The site to be covered is mostly β-sheet, where aromatic and aliphatic side chains lie among charged ones and loops add a more polar border. The chemical problem is to bury the greasy parts of such a surface without stranding its polar groups away from water. The target is a SnoaL-like domain-containing protein from Ophiocordyceps, possibly just one domain of it.

Target sequence: MSAFPGDGYEPAYPEQGSGATEEMKAMLTDFYRTSDQTEADERWVGMFTSDARVTIGGDEAVGEHEIRKMRVSMWEKTQGRKHNVAKVFPGRFADGGWEAMVLGEVRLMMEGTEVVVPWSGHAVLRRGDDGGWRFARYRVWLQWR

The starting design is an 86-residue minibinder that meets the site with helices 1 and 4.

Starting sequence: MSEQAREYAFDLRDVLELFRAKFPDNPRVSAFVDRALELLDRDDADGLAEEVERFKASLTDEEYRQLAVYLIILAWLIDRYRYYSQ

In silico complex, binder last:
């Protein structure tokens, strides 16, 4: 099993011109930590803009209500989750906003069995009304076996 | 070659090696990585873009699902490398 730095929530960023601020890096780390906490549904939902589009595998949610339903549904299917985030490739796209491609794995506990699922993600980050970074778009491709 | 293109080329090499390491028993992956690294060594961004699309087109749906995590990241990085190589 390959090593992930620290506790697995602090990925490698490109050394050259990553463009990612420490605030952005902290937000991404906090997101994956929050994702793995059973008592954090509203905090997780709050990390998206009110009109965000989230696609995880074949499921899509648009806006806060659908995103909350998606969060509850995914957590109901597993008894434990641990993300390990390997790398983040930040970038800028035509609208001048921040985007990131993310590579990682998630360890899932399903009825006493561990499954490790590799994944990649695409995130579009925007400032929320409070000035904090939030996801306006978040998409995950999961590699189920 | 721009500094940005060099930086994306470095990232591409890194992810290509991870891709190969993740699928060590897949000779089609190893062959693709070899071809991609050679194109990258020659700074052939257009050839690299064509190569990744050719590789993706050669896969069945099941094969693609198995490799998609890396192919999506590689395609994204190749597109940025190509943009900054102009």
């Amino acid at each position: 099993m390959s090593a992930f730095p620290g506790d697995g929530y602090e990925p490698a960023y490109p050394e050259q011109g990553s463009g990612a601020t420490e605030e952005m890096k902290a937000m991404l780390t906090d997101f994956y930590r929050t994702s793995d906490q059973t008592e954090a549904d509203e905090r997780w939902v709050g990390m998206f803009t009110s009109d965000a589009r989230v696609t995880i595998g074949g499921d899509e949610a648009v806006g806060e209500h659908e995103i909350r339903k998606m969060r509850v549904s995914m957590w109901e299917k597993t008894q434990g989750r641990k993300h390990n985030v390997a790398k983040v490739f930040p970038g800028r796209f035509a609208d001048g906003g921040w985007e990131a491609m993310v590579l990682g794995e998630v360890r899932l506990m399903m009825e006493g069995t561990e499954v490790v699922v590799p994944w990649s993600g695409h995130a579009v980050l925007r400032r929320g009304d409070d000035g904090g970074w939030r996801f306006a778009r978040y998409r995950v491709w999961l590699q189920w076996r | 070659m721009s500094e940005q293109a060099r930086e994306y080329a470095f990232d591409l090499r890194d992810v290509l090696e991870l891709f190969r390491a993740k699928f060590p028993d897949n000779p089609r992956v190893s062959a693709f990585v070899d071809r991609a690294l050679e194109l990258l060594d020659r700074d052939d961004a257009d050839g690299l873009a064509e190569e990744v699309e050719r590789f993706k087109a050669s896969l069945t749906d099941e094969e693609y699902r198995q490799l998609a995590v890396y192919l999506i990241i590689l395609a994204w990085l190749i597109d940025r490398y190509r943009y900054y190589s102009q």

All structures and binding effects described here are computed, and none is measured. Each trial makes one substitution in the running best and is judged against it.

The first trial is E17P, and with it the binder is expected to bind more tightly. Position 17 lies in binder helix 1, and neither the glutamate nor the proline keeps up any contact with the target, so the contacts do not explain the gain. Proline lacks an amide hydrogen and tends to bend a helix, so an indirect effect on shape is conceivable. E17P is carried forward.

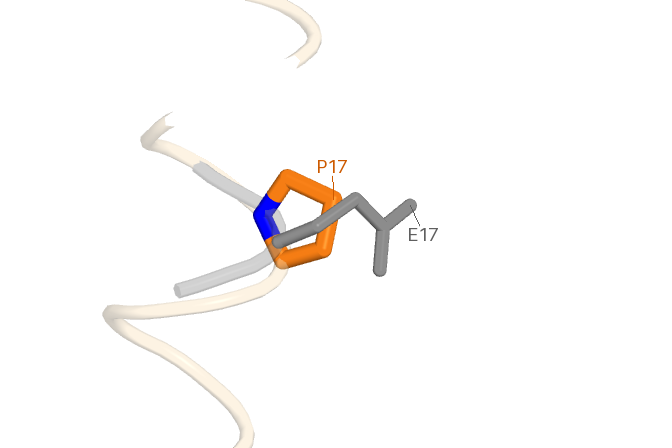
Close-up of E17P, with the old side chain gray and the new one orange; target residues, blue in the close-ups, are too distant to appear here. In every panel, a dashed line is a polar contact in that particular model; the discussion ignores those that don't recur across predictions.

Predicted binding after L77W is much weaker. The leucine, on binder helix 4, rests against F89 in the target's sheet, whereas the tryptophan variant cannot be placed on the target with confidence. An indole is far larger than a leucine side chain, and it may not fit where the helix meets the sheet. The leucine stays.

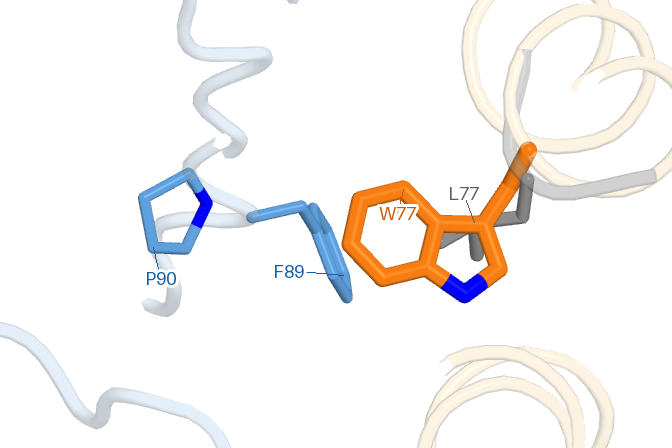
L77W, shown with target F89 and P90.

For V69N, the model expects binding to fall. V69, also on binder helix 4, lies against target W119 and makes a backbone hydrogen bond to target S120. The asparagine touches target P118 and W119 but loses that bond, and further along the helix binder W76 trades target F89 for H122. A polar amide is probably a poor replacement for a compact hydrocarbon against this strand, and the valine is kept.

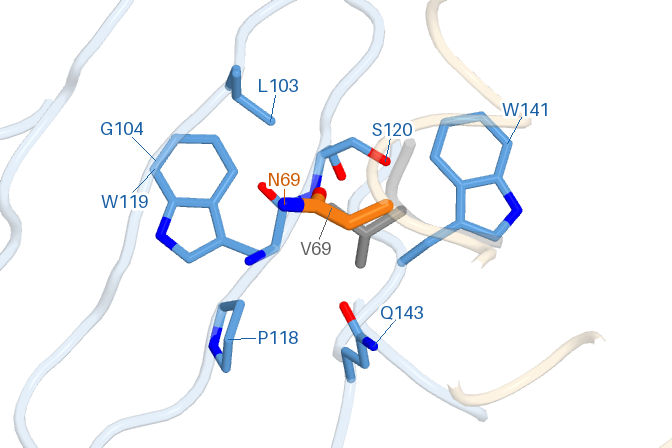
V69N among target residues including L103, P118, W119 and S120.

If the binder carries L18H, it is predicted to bind about as strongly as the running best. The leucine on helix 1 leans on target K87, while the histidine only grazes target L103. Elsewhere binder F10 picks up target Q16, binder I73 picks up target L103, and binder W76 moves from target F89 to H122. These gains and losses may simply cancel. The substitution is not retained.

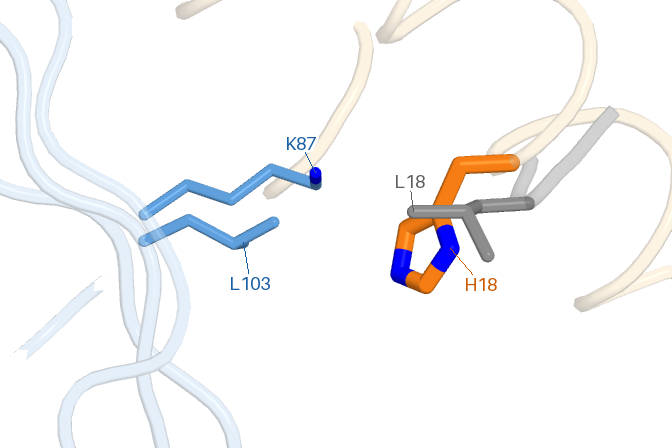
L18H beside target K87 and L103.

Next comes I73W, probably far looser than the running best by the model's estimate. The isoleucine on helix 4 sits in the middle of the interface, touching target F89, M101 and S120. With tryptophan there, no reliable bound arrangement emerges. The likely reading is that a bulky ring in so central a place holds the helix off the sheet. I73 remains.

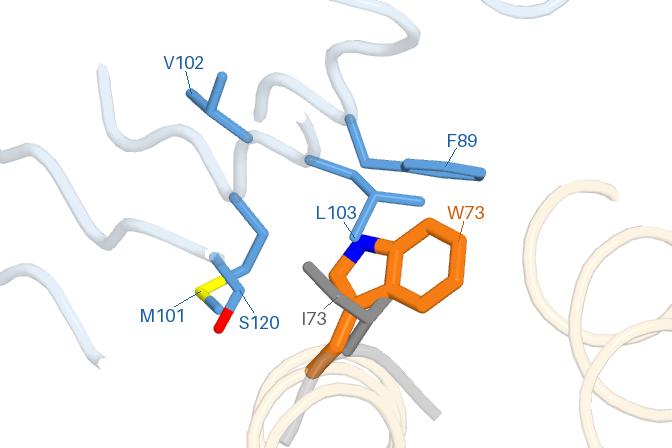
I73W, with target F89, M101, V102, L103 and S120.

The model says E7I strengthens the interface with the target. Near the start of binder helix 1, both the glutamate and the isoleucine lie against G17 in a target loop, so the partner is unchanged. Glycine leaves the loop backbone exposed, and a nonpolar side chain may cover it more cheaply than a carboxylate that must shed water. E7I joins E17P in the running best.

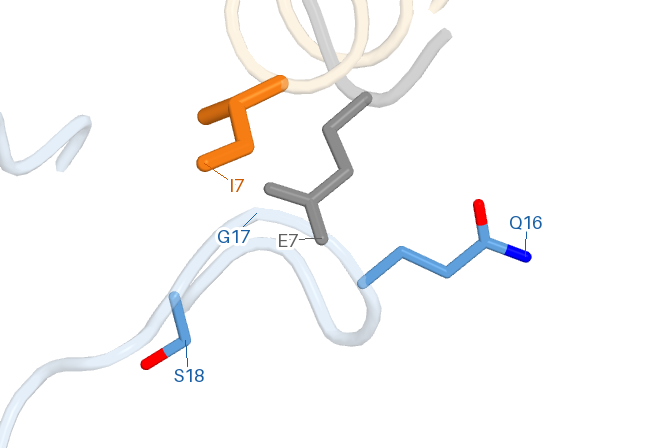
E7I next to target Q16, G17 and S18.

With I73L, the binder is expected to bind less tightly. In the current design the isoleucine reaches target F89, M101, L103 and S120, and leucine keeps all of these except S120. The side chains are isomers with much the same hydrophobicity, which points to shape as the difference. Taken with the tryptophan result, this suggests a space closely fitted to β-branched isoleucine, which stays.

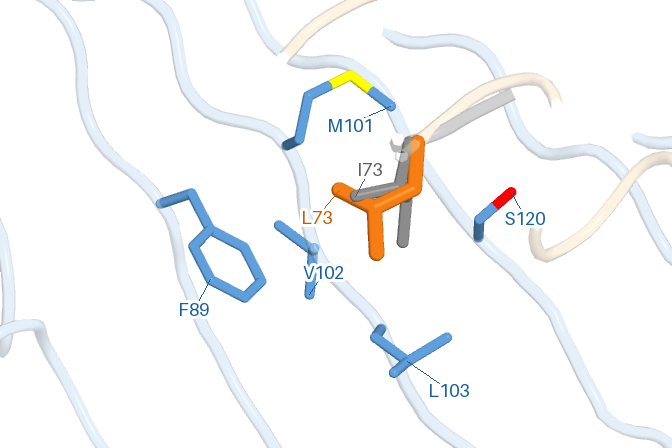
I73L against target F89, M101, V102, L103 and S120.

Computed binding after D11R is about the same. The aspartate on binder helix 1 touches target P14 in the loop and F89 in the sheet. Arginine preserves both contacts and adds a hydrogen bond to the backbone of target P90. The negative charge therefore seems dispensable, while the new bond may be offset by the cost of ordering and partly desolvating a long, charged side chain. The running best is unchanged.

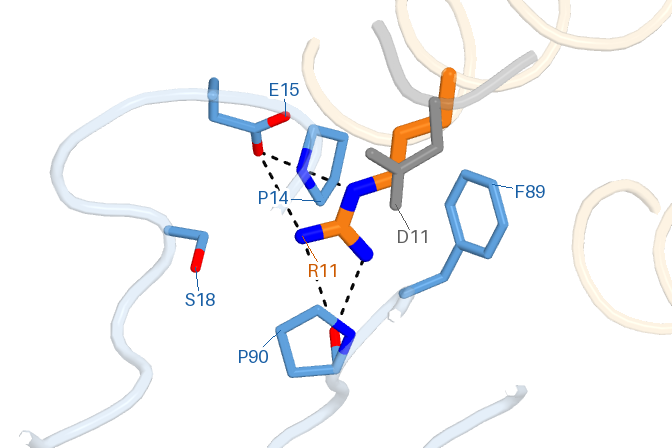
D11R with nearby target residues, including P14, F89 and P90.

For D11T, the model expects a drop in binding. Threonine still meets target F89 but no longer reaches target P14, and a new hydrogen bond between binder W76 and target E99 does not make up the difference. Since aspartate and arginine both span loop and sheet, the inference is that this bridging matters at binder position 11. The threonine is discarded.

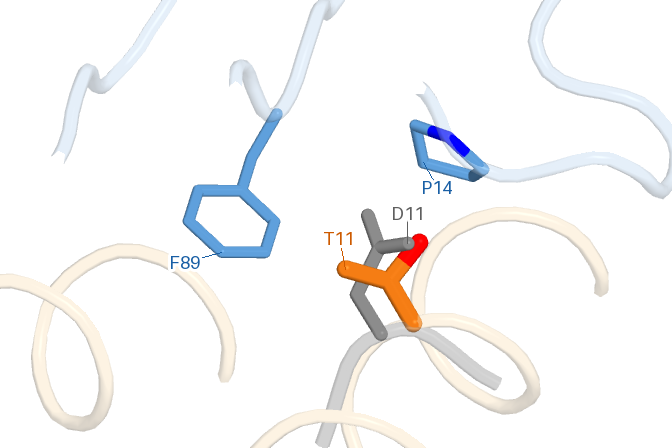
D11T, shown with target P14 and F89.

If the binder takes V69A, it is predicted to bind much less strongly. Here the valine contacts target W119 and Q143 and has its backbone hydrogen bond to target S120. The alanine variant yields no trustworthy complex, so its contacts cannot be read. Alanine suits a helix well, which makes the lost packing of valine's methyl groups the more plausible cause. V69 is retained.

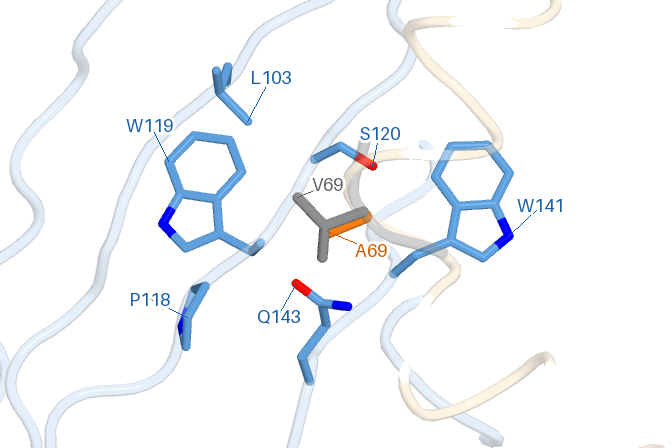
V69A among target residues including W119, S120 and Q143.

Then comes W76E, which the calculation marks as probably much looser than the running best. The tryptophan on binder helix 4 lies across target E99 and M101, and with glutamate the binder has no confidently predicted placement. The substitution removes a broad ring from the methionine and would bring a negative charge close to the target's own carboxylate. Either could account for the loss, and this trial cannot separate them. W76 stays.

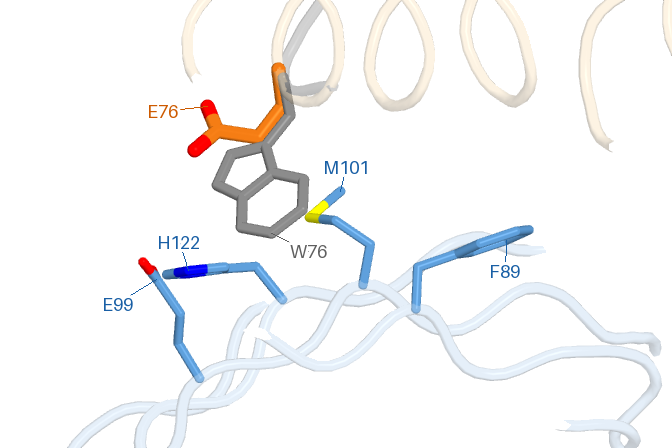
W76E laid onto the earlier design's pose, with target F89, E99, M101 and H122.

According to the model, L77M greatly weakens the interface. At this stage the leucine only brushes target F89, whereas methionine settles against it, so the contacts do not account for the result. Since tryptophan also fares badly here, leucine may matter for how helix 4 is seated in the binder itself, though that is conjecture. The substitution is dropped.

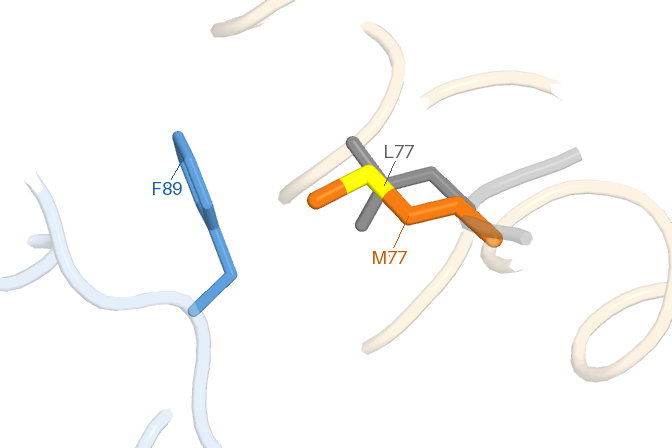
L77M beside target F89.

With D11Y, the binder is expected to bind far more tightly. Tyrosine keeps the aspartate's contacts with target P14 and F89, lies against target P90 as well, and hydrogen-bonds to that proline's backbone. Other binder residues adjust too: F10 gains target P14, D14 gains target F89 and V69 gains target L103, while W76 loses target E99.

Arginine also bonds to the P90 backbone without a predicted benefit, so the bond alone is unlikely to be the explanation. More probably the rigid aromatic ring suits the proline and phenylalanine surfaces, filling out the bridge between loop and sheet that threonine fails to make. D11Y is carried forward with E7I and E17P.

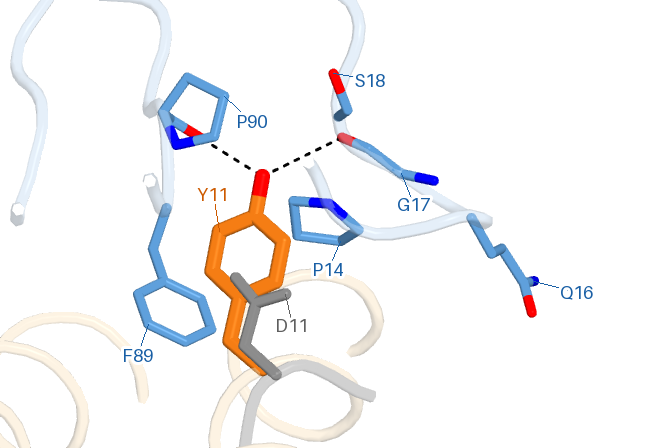
D11Y with surrounding target residues, including P14, F89 and P90.

Predicted binding after D14E is essentially unchanged. The aspartate on binder helix 1 forms a salt bridge with target K87 and touches target F89, and the longer glutamate only skims both. Meanwhile the contact with target L103 passes from binder V69 to I73. The salt bridge appears to contribute little net energy, as is common for ion pairs within reach of water. The running best keeps D14.

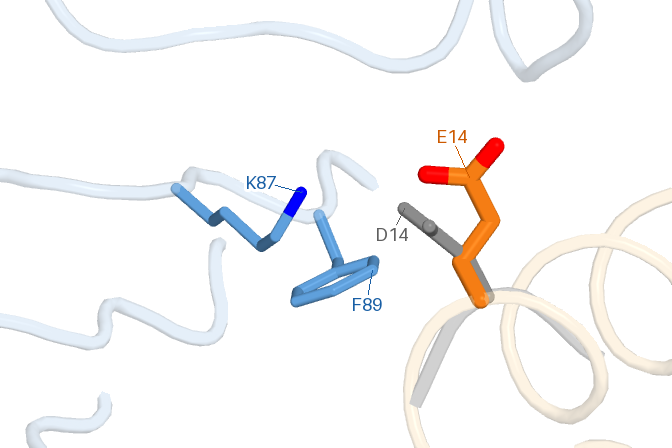
D14E near target K87 and F89.

For V69A, now made in the design carrying Y11, the model expects binding to fall. The valine contacts target L103, P118, W119 and S120, with its backbone hydrogen bond to S120. Alanine holds on to P118 and W119 and makes a backbone bond to target Q143 instead.

Elsewhere binder Y11 reaches target G17, binder K22 pairs with target E105, and binder R65 gains a backbone bond to target Q143. The penalty is milder than before, perhaps because the tyrosine helps hold the binder in place, but valine is still preferred and stays.

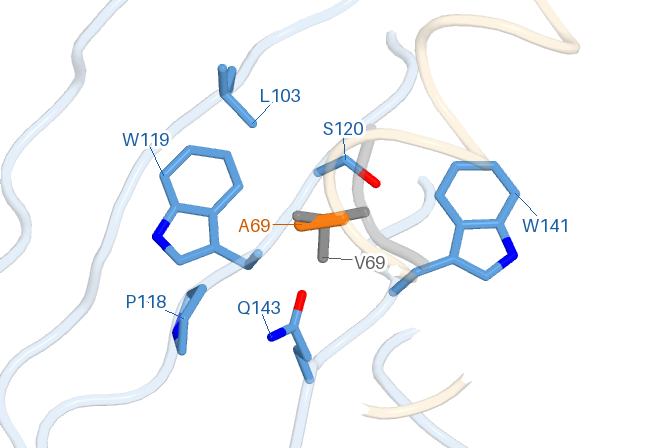
V69A with target residues including L103, P118, W119, S120 and Q143.

If the binder is given Y84Q, it is expected to bind about as strongly as before. The tyrosine, near the end of helix 4, makes only glancing contact with target R92, and glutamine has no lasting partner. Binder I73 gains target L103, while binder W76 touches target E99 and hydrogen-bonds to target H122, all without net effect. The position looks peripheral, and the substitution is not kept.

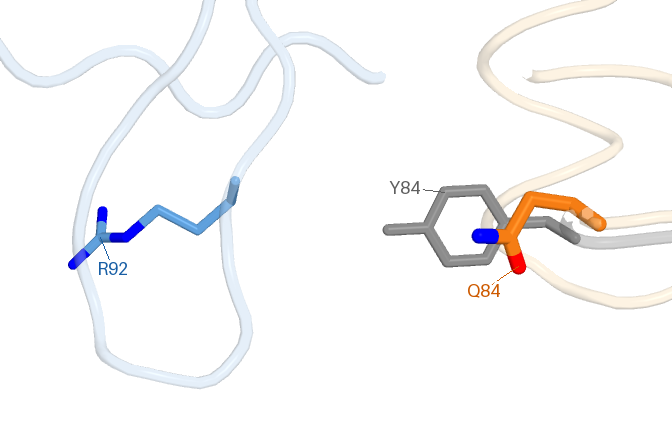
Y84Q beside target R92.

F10D is computed to be probably indistinguishable from the running best. The phenylalanine on binder helix 1 lies against P14 and Q16 of the target loop, while the aspartate makes no persistent contact. That a whole ring can go at no evident cost suggests that this packing adds little, perhaps because binder Y11 already engages the loop. F10 remains.

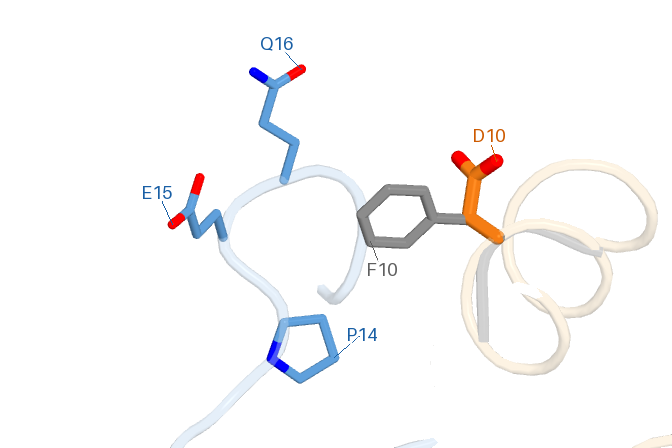
F10D alongside target P14, E15 and Q16.

The best design overall carries E7I, D11Y and E17P. It is predicted to bind far better than the starting design, and its interface is modelled with confidence.

Final sequence: MSEQARIYAFYLRDVLPLFRAKFPDNPRVSAFVDRALELLDRDDADGLAEEVERFKASLTDEEYRQLAVYLIILAWLIDRYRYYSQ

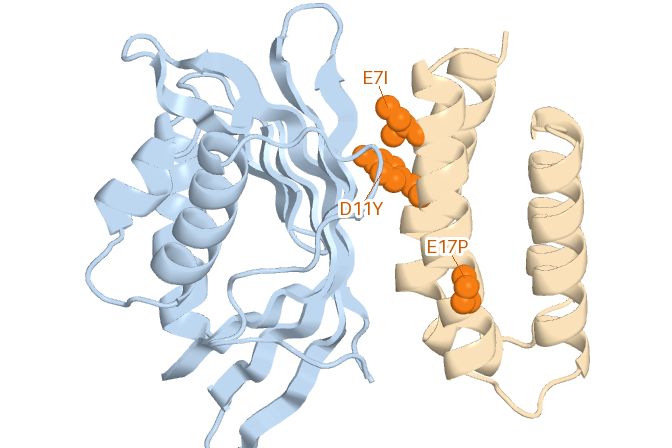
The whole final complex, with the target pale blue, the binder pale orange and the side chains that differ from the start as orange spheres.

What the predictions favor against this target is a closely fitted nonpolar face on the sheet, joined to an aromatic bridge to the neighboring loop. On binder helix 4, that means valine at 69 against target L103 and P118 to S120, isoleucine at 73 against target F89, M101 and S120, and tryptophan at 76 over target M101 and H122. On binder helix 1, the largest gain comes from tyrosine at 11, which spans target P14, F89 and P90 and bonds to the backbone there. Isoleucine at 7 is preferred to glutamate against target G17. Proline at binder position 17 and leucine at 77 are also favored, for reasons the contacts do not reveal.

Binder positions 10, 14, 18 and 84 each tolerate the one substitution tried, whereas the center appears demanding about shape. The predictions argue against shrinking position 69 or making it polar, enlarging 73 or moving its branch point, putting an acid at 76, replacing the leucine at 77 with tryptophan or methionine, and giving position 11 a side chain that fails to reach both loop and sheet.